A glutamate on a helix lies at the centre of the site considered here, flanked by tyrosine, threonine and small hydrophobic side chains. It belongs to an Rpn family recombination-promoting nuclease/putative transposase from an uncultured Acetatifactor species, and the binder is a nanobody of 113 residues. All structures and effects on binding described below are computed, and none has been tested by experiment.

The target sequence, which may represent one domain of the protein, is: MSLIEHKTAPDYNVCMQVFRYMVYIWETYEREAETVQEGMSKRQGFLYPPILPIVYYEGARQWNVPLNFRSRIREGQTFGKYLPDFEYYLVPLRDFSNEALMEKGDEISLVMMINKLQTAEDVEKFRKLFMRPRYAP

The starting nanobody is: QVQLQESGGGLVQAGGSLRLSCAASGNTFGLFWMGWYRQAPGKEREFVAAIDILGNTKYADSVKGRFTISRDNAKNTVYLQMNSLKPEDTAVYYCASGGLRYWGQGTQVTVSS

The two are predicted to dock like this:
Amino acid sequence: MSLIEHKTAPDYNVCMQVFRYMVYIWETYEREAETVQEGMSKRQGFLYPPILPIVYYEGARQWNVPLNFRSRIREGQTFGKYLPDFEYYLVPLRDFSNEALMEKGDEISLVMMINKLQTAEDVEKFRKLFMRPRYAP
Amino acid sequence: QVQLQESGGGLVQAGGSLRLSCAASGNTFGLFWMGWYRQAPGKEREFVAAIDILGNTKYADSVKGRFTISRDNAKNTVYLQMNSLKPEDTAVYYCASGGLRYWGQGTQVTVSS
Repeated sequence: MSLIEHKTAPDYNVCMQVFRYMVYIWETYEREAETVQEGMSKRQGFLYPPILPIVYYEGARQWNVPLNFRSRIREGQTFGKYLPDFEYYLVPLRDFSNEALMEKGDEISLVMMINKLQTAEDVEKFRKLFMRPRYAP
Repeated sequence: QVQLQESGGGLVQAGGSLRLSCAASGNTFGLFWMGWYRQAPGKEREFVAAIDILGNTKYADSVKGRFTISRDNAKNTVYLQMNSLKPEDTAVYYCASGGLRYWGQGTQVTVSS
């Protein structure tokens, strides 16, 4: 499951924003599971759905916001493993060359590709598409 | 402001098959589980099957192996394939979602012997 946050300017609090939405989704999923079968969410085998937080950035300024949540927490290194940590996946559209955009189709095709990211393997395939080198004549 | 619309009900002989559909429209964010319930005359509404947004399923014991629930997330639609139908499957079938906040109007399934 992918969660897409659209930004037109750098936002230092974006990781907290996506985290709030991730928690909301997990809580809603849990409540709905309990209406299907009482006690389902308390079973050892119950798992929350994976959520890929994606920041779709259309702005012109360089995105200099850290990708990980722990950088936003005071003394995050000191408390280490006791703090939640994750990264959002940044998609900076202005970093694509015009040639790369032409090869991948339009912006709609790109958004559809992001919405299909469901596994770690999908994420790696997507990263390779965005990290293609620009060609010099 | 979710609307659920069932279709595909009808009359079928025992041993036959039917496929029910339920299309969700409106603000469909937060519909992580969608499911089917049924109510026979004079009985309480009972759980039939449910499917989550990832394809995980749950079935009532009375329908396991005969019914298959599936989901098309792009269309916000769930399906119930009902095979090997029995007269005791006769009921109004309701689509439900949003933690049972949203219900369709129901579709009649009648299985004759």

Numbering runs sequentially along each chain, not by an antibody scheme. The nanobody initially meets the target helix mainly through CDR1, where Phe29, Phe32 and Trp33 lie along it and the backbones of the latter two hydrogen-bond to the central glutamate, Glu32. CDR2 reaches target Tyr29, Val36, Met40 and Pro49, while framework Phe47 touches target Val36 and CDR3 touches target Thr35. Each trial makes one change to the baseline, meaning the best design so far.

As a result of L54K, predicted affinity falls sharply. In the baseline, Leu54 of CDR2 rests against Pro49 in a target loop, whereas the lysine variant cannot be placed reliably on the target. A proline ring offers a nonpolar surface, which plausibly suits leucine better than a flexible, charged side chain. Leucine is retained.

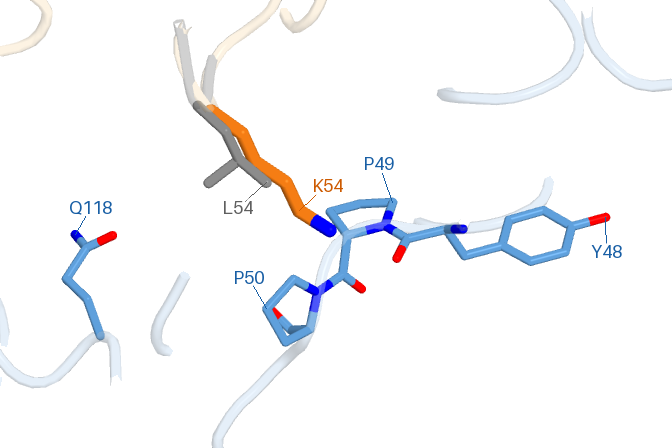
L54K is laid onto the earlier pose near target Tyr48, Pro49, Pro50 and Gln118, with the old side chain in gray, the new one in orange and target residues in blue. Dashes in these pictures mark polar contacts in a single prediction; some don't hold up in repeat predictions, and the text doesn't count them.

For F32G, the computed binding is greatly weakened relative to the baseline. The nanobody's Phe32 lies against target Met1, Ile25, Thr28, Tyr29 and Glu32, and with glycine no dependable binding mode emerges. Removing the ring probably empties the middle of the interface and may also loosen the backbone that bonds to the glutamate.

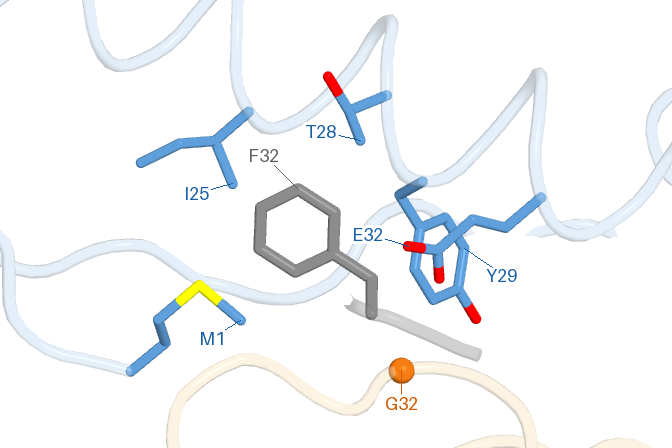
F32G is shown with target Met1, Ile25, Thr28, Tyr29 and Glu32.

Set against the baseline, the A50G variant is predicted to be far inferior. Ala50 of CDR2 touches target Val36, and without its methyl group the position of the nanobody becomes uncertain. So large an effect from so small a change suggests a close hydrophobic fit, although the added flexibility of glycine could also contribute.

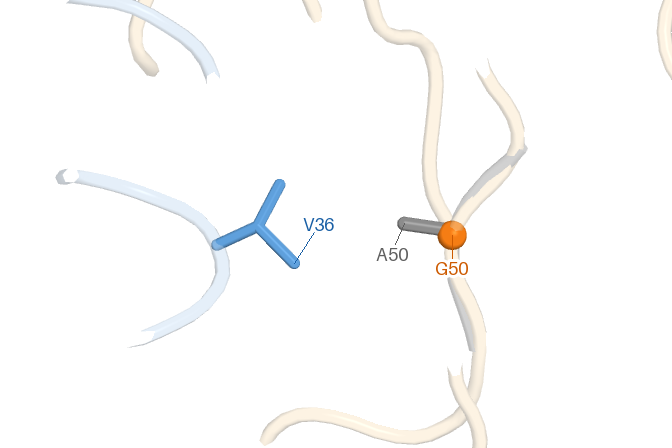
A50G is superimposed on the earlier pose beside target Val36.

In the F32L variant, modelled recognition of the target is much poorer than in the baseline. Leucine keeps this CDR1 position hydrophobic, yet the packing that phenylalanine makes against target Met1 and the helix gives way to an unresolved pose. Hydrophobicity alone therefore seems insufficient, and the size or flatness of the ring is likely to matter.

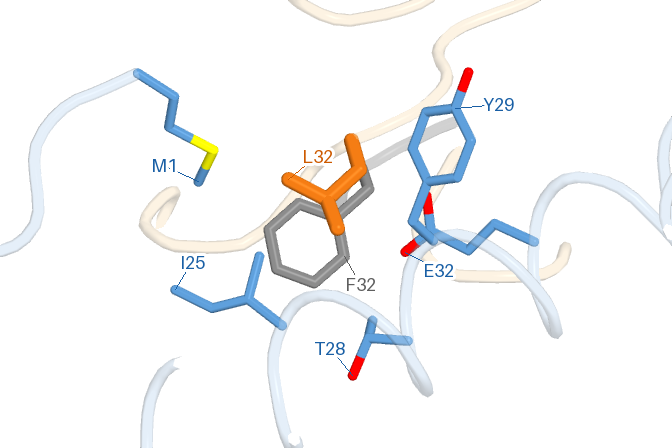
F32L appears among target Met1, Ile25, Thr28, Tyr29 and Glu32.

The predicted verdict on G99S is an impaired binder. Gly99 of CDR3 only grazes target Glu32 and Thr35, and serine keeps just the marginal contact with Glu32, while the nanobody's Lys58 gains packing against target Gln37. These small differences do not readily explain the decline.

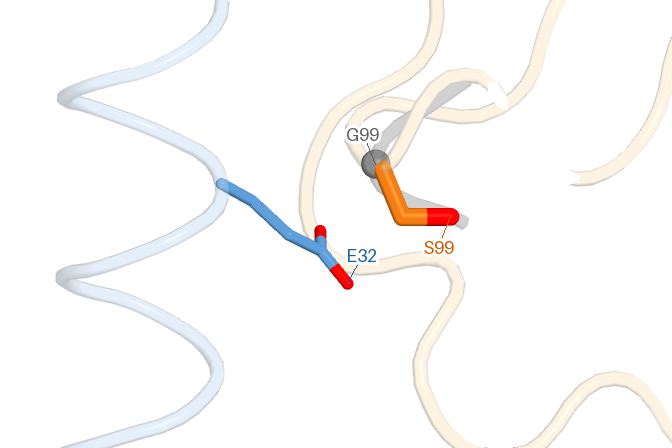
G99S is shown near target Glu32, with the old binder laid onto the new pose.

Relative to the baseline, A50N is expected to bind far worse. The contact between the nanobody's Ala50 and target Val36 is replaced by no convincing arrangement of the two proteins. Asparagine is larger and polar, a poor match for a valine. Taken with the glycine result, this suggests that the position needs a side chain that is both small and nonpolar.

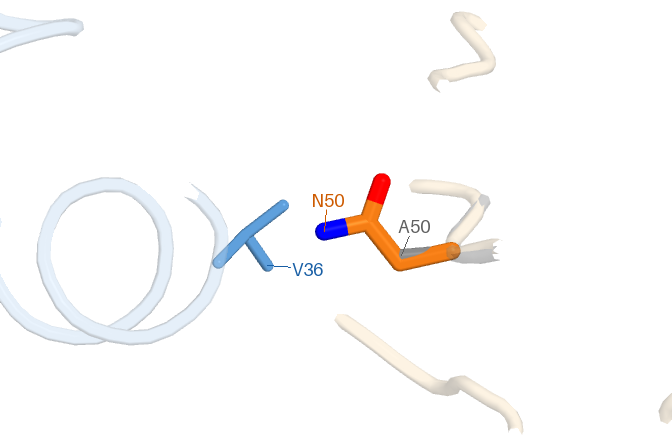
A50N is laid onto the earlier pose next to target Val36.

With F29I, predicted affinity decreases. Phe29 of CDR1 lies against target Tyr24 and Ile25, whereas isoleucine makes no consistent contact with the target. The shorter, branched side chain probably cannot reach this part of the helix as the ring does. The starting design remains the baseline.

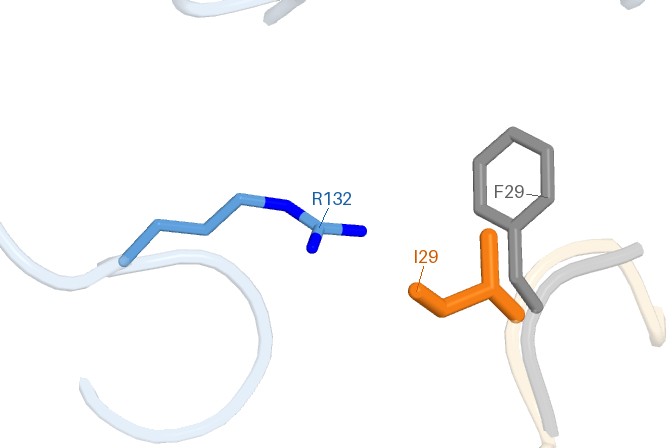
F29I is shown with target Arg132, the old binder being superimposed on the new pose.

For W33I, the prediction is a severe weakening relative to the baseline. Trp33 of CDR1 spans target Tyr29, Glu32, Ala33, Val36 and Met40, and its backbone bonds to Glu32. The isoleucine variant finds no well-defined placement, presumably because a compact aliphatic group cannot cover successive helical turns as the broad indole does.

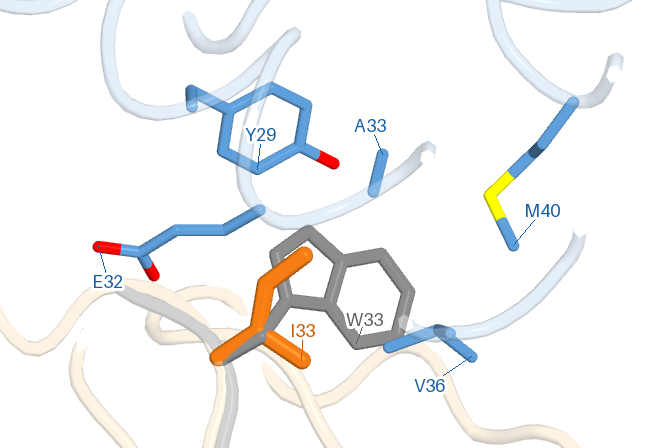
W33I is laid onto the earlier pose with target Tyr29, Glu32, Ala33, Val36 and Met40.

When the L31G variant is compared with the baseline, its computed binding is superior. Leu31 of CDR1 makes only glancing contact with target Glu32, but Gly31 forms a backbone hydrogen bond to it. The pose shifts, and the nanobody's Phe29 now also reaches target Thr28. Glycine may allow the loop a conformation that turns its backbone toward the glutamate, at the cost of a side chain that made little contact. L31G is carried forward as the new baseline.

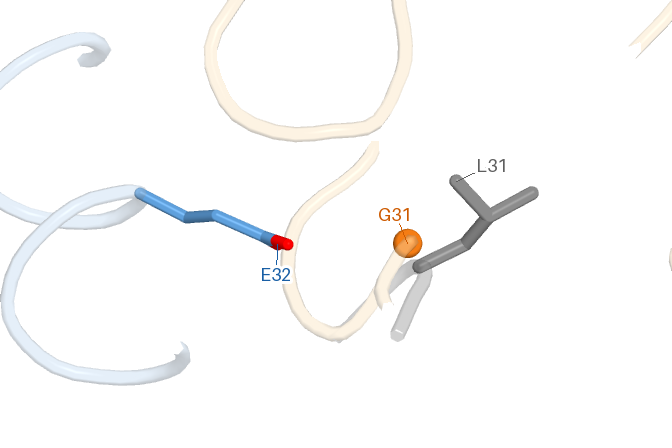
L31G is shown beside target Glu32, with the old binder laid onto the new pose.

In the G31S variant, recognition is predicted to be poorer than in this new baseline. The backbone hydrogen bond to target Glu32 gives way to a faint contact, and the nanobody moves, bringing its Lys58 against target Val36. Serine thus resembles the original leucine, which suggests that even a small side chain disfavors the bonding conformation.

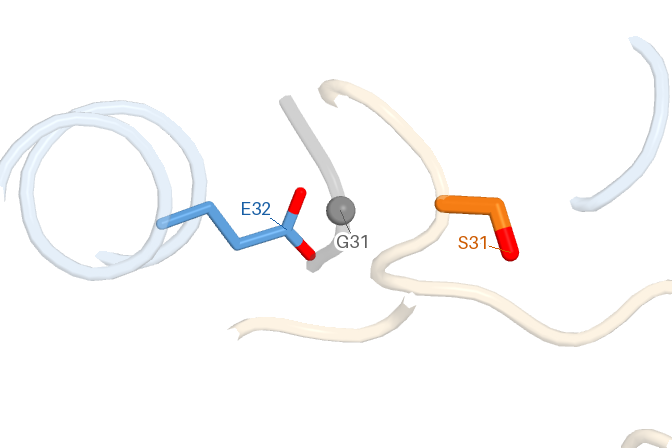
G31S is shown with target Glu32.

G30V is judged, by prediction, to impair the binder. Gly30 of CDR1 brushes target Thr28 and Glu32, while valine holds no stable contact. In the altered pose, the nanobody's Phe29 loses target Tyr24 and Thr28 and its Gly31 loses the bond to Glu32, although its Gly99 gains a backbone hydrogen bond to target Thr35. Position 30 appears to act through the shape of the loop, which a branched residue would restrict.

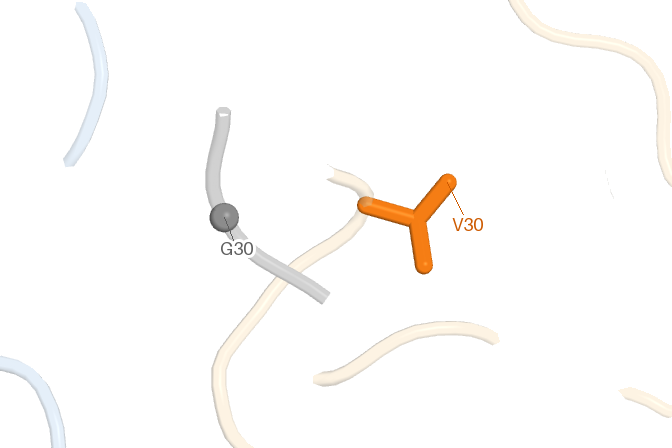
G30V is shown with the old binder laid onto the new pose and no target residue near enough to draw.

Compared with the baseline, K58G is expected to bind worse. In the L31G design, Lys58 of CDR2 hydrogen-bonds to target Gln37 and lies against Met40, though close to the like charge of Arg43. Glycine merely skims that arginine. The pose changes, so that framework Phe47 gains target Gln37, while in CDR1 Phe29 loses target Tyr24 and Thr28 and Gly31 loses its bond to Glu32. The lysine's contacts seem to be worth more than any relief from charge repulsion.

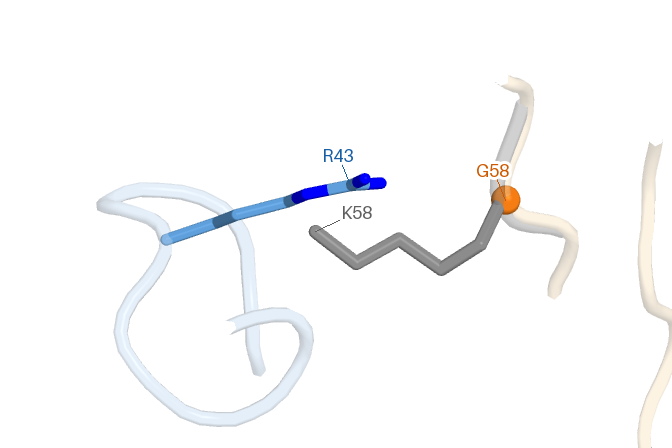
K58G is shown near target Arg43, with the old binder superimposed on the new pose.

As a result of F32S, computed affinity drops steeply. A small polar group replaces the CDR1 ring that bridges target Met1 and the helix, and the complex no longer has a reliable geometry. Serine, glycine and leucine all fare similarly here, consistent with a need for a large aromatic surface.

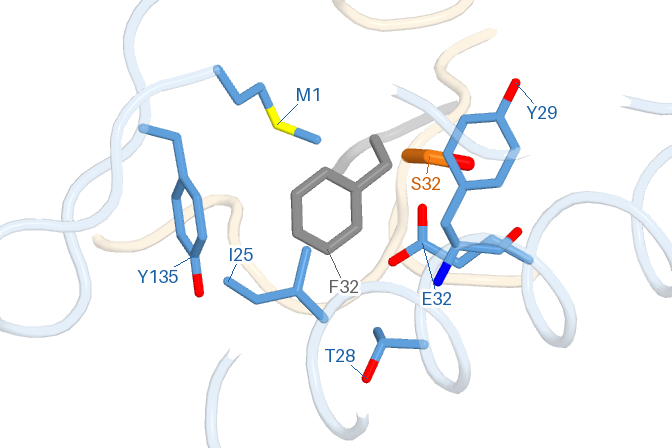
F32S is laid onto the earlier pose with target Met1, Ile25, Thr28, Tyr29, Glu32 and Tyr135.

For L54Y, modelled binding is weakened relative to the baseline. Tyrosine still meets target Pro49, but the nanobody is displaced, and its Trp33 and Asp52 both lose their packing against target Tyr29. Its Lys58 also leaves target Met40 to pack against Val36 and Gln37. The bulkier ring apparently preserves the local contact at the expense of others, so that, with the lysine result, a medium-sized nonpolar residue looks best suited.

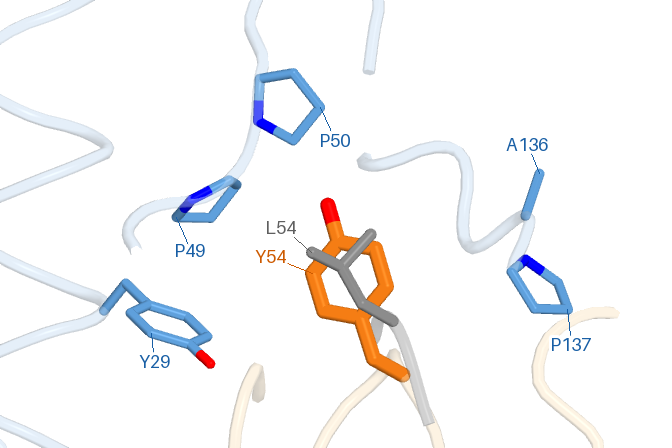
L54Y appears with target Tyr29, Pro49, Pro50, Ala136 and Pro137.

Set against the baseline, the G31K variant shows far inferior predicted binding. Lysine might seem a natural partner for target Glu32, yet it hardly contacts that residue and the backbone hydrogen bond disappears, while the nanobody's Lys58 gains target Val36. As with leucine and serine, backbone geometry is the likely cause, but the contacts do not explain why lysine costs more than serine.

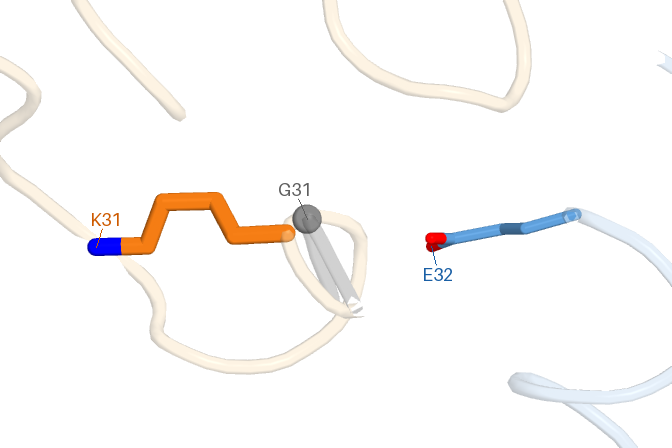
G31K is shown beside target Glu32.

In the L100K variant, predicted recognition is greatly improved over the baseline. Leu100 of CDR3 rests against target Thr35, and lysine keeps that packing while adding a hydrogen bond from its own backbone to the same threonine. Its aliphatic stem can plausibly stand in for leucine while its charged tip stays solvated. No salt bridge appears, so the gain may owe more to backbone placement than to charge pairing. L100K joins L31G in the baseline.

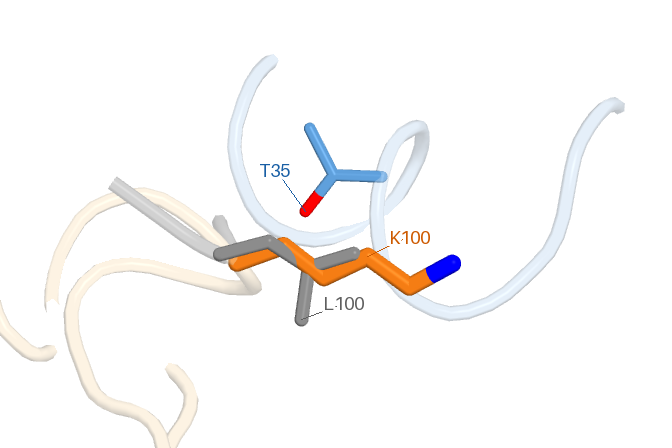
L100K is shown with target Thr35, the old binder being laid onto the new pose.

The predicted verdict on G99S, now made in this baseline, is a severely impaired binder. Gly99 of CDR3 lightly touches target Glu32, Thr35 and Val36, and serine retains the first two of these. The nanobody shifts, and although its Lys100 gains a hydrogen bond to the backbone of target Thr35, its Phe29 loses target Tyr24, Ile25 and Thr28. Serine is unfavorable in both backgrounds, perhaps because there is little room for a side chain so near the helix, and glycine is kept.

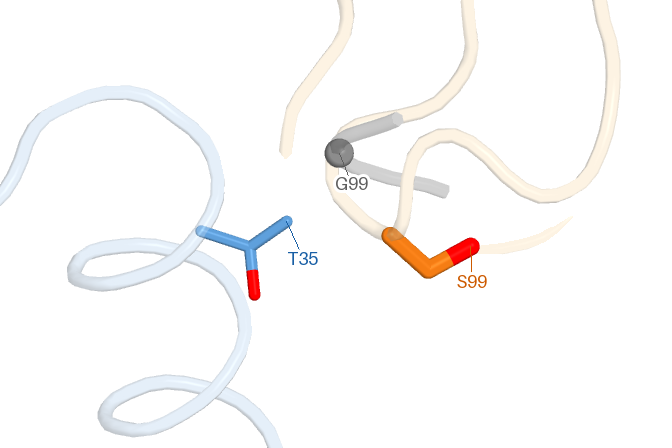
G99S is shown next to target Thr35, with the old binder superimposed on the new pose.

The best design overall is L31G+L100K, which is predicted to bind far better than the starting nanobody, although confidence in its modelled interface is only moderate. Its sequence is: QVQLQESGGGLVQAGGSLRLSCAASGNTFGGFWMGWYRQAPGKEREFVAAIDILGNTKYADSVKGRFTISRDNAKNTVYLQMNSLKPEDTAVYYCASGGKRYWGQGTQVTVSS

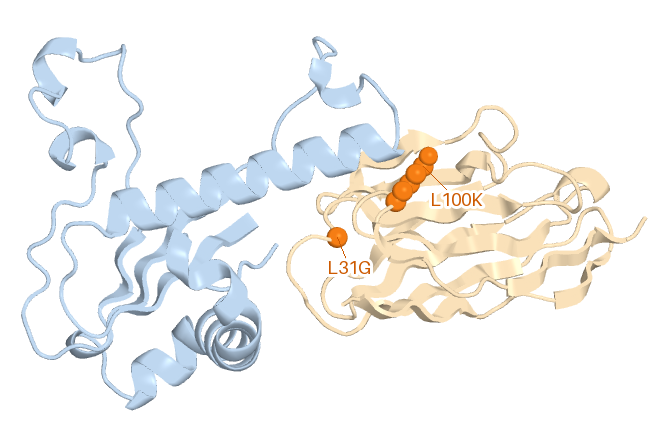
The whole final complex is shown with the target in pale blue, the binder in pale orange and the side chains changed by L31G+L100K as orange spheres.

Against this target, the predictions favor a binder that covers the helix with aromatic side chains and offers its backbone to Glu32. The nanobody's Phe32 and Trp33 form the core, its Phe29 extends the cover to target Tyr24, Ile25 and Thr28, and the backbone of its residues 31 to 33 bonds to the glutamate. Around this core, the preferred residues are a small nonpolar Ala50 against target Val36, a medium-sized Leu54 against target Pro49, a long Lys58 against target Met40, and Lys100, which both packs against and bonds to target Thr35. The nanobody's Asp52 bonds to target Tyr29 and its Ile53 touches target Met1, but neither is varied in these trials. The changes to avoid, on these predictions, are shrinking the CDR1 aromatics, removing the side chain at 50 or 58, introducing polarity or bulk at 50 or 54, and replacing the glycines at 30, 31 and 99, which appear to let the loops settle against the helix.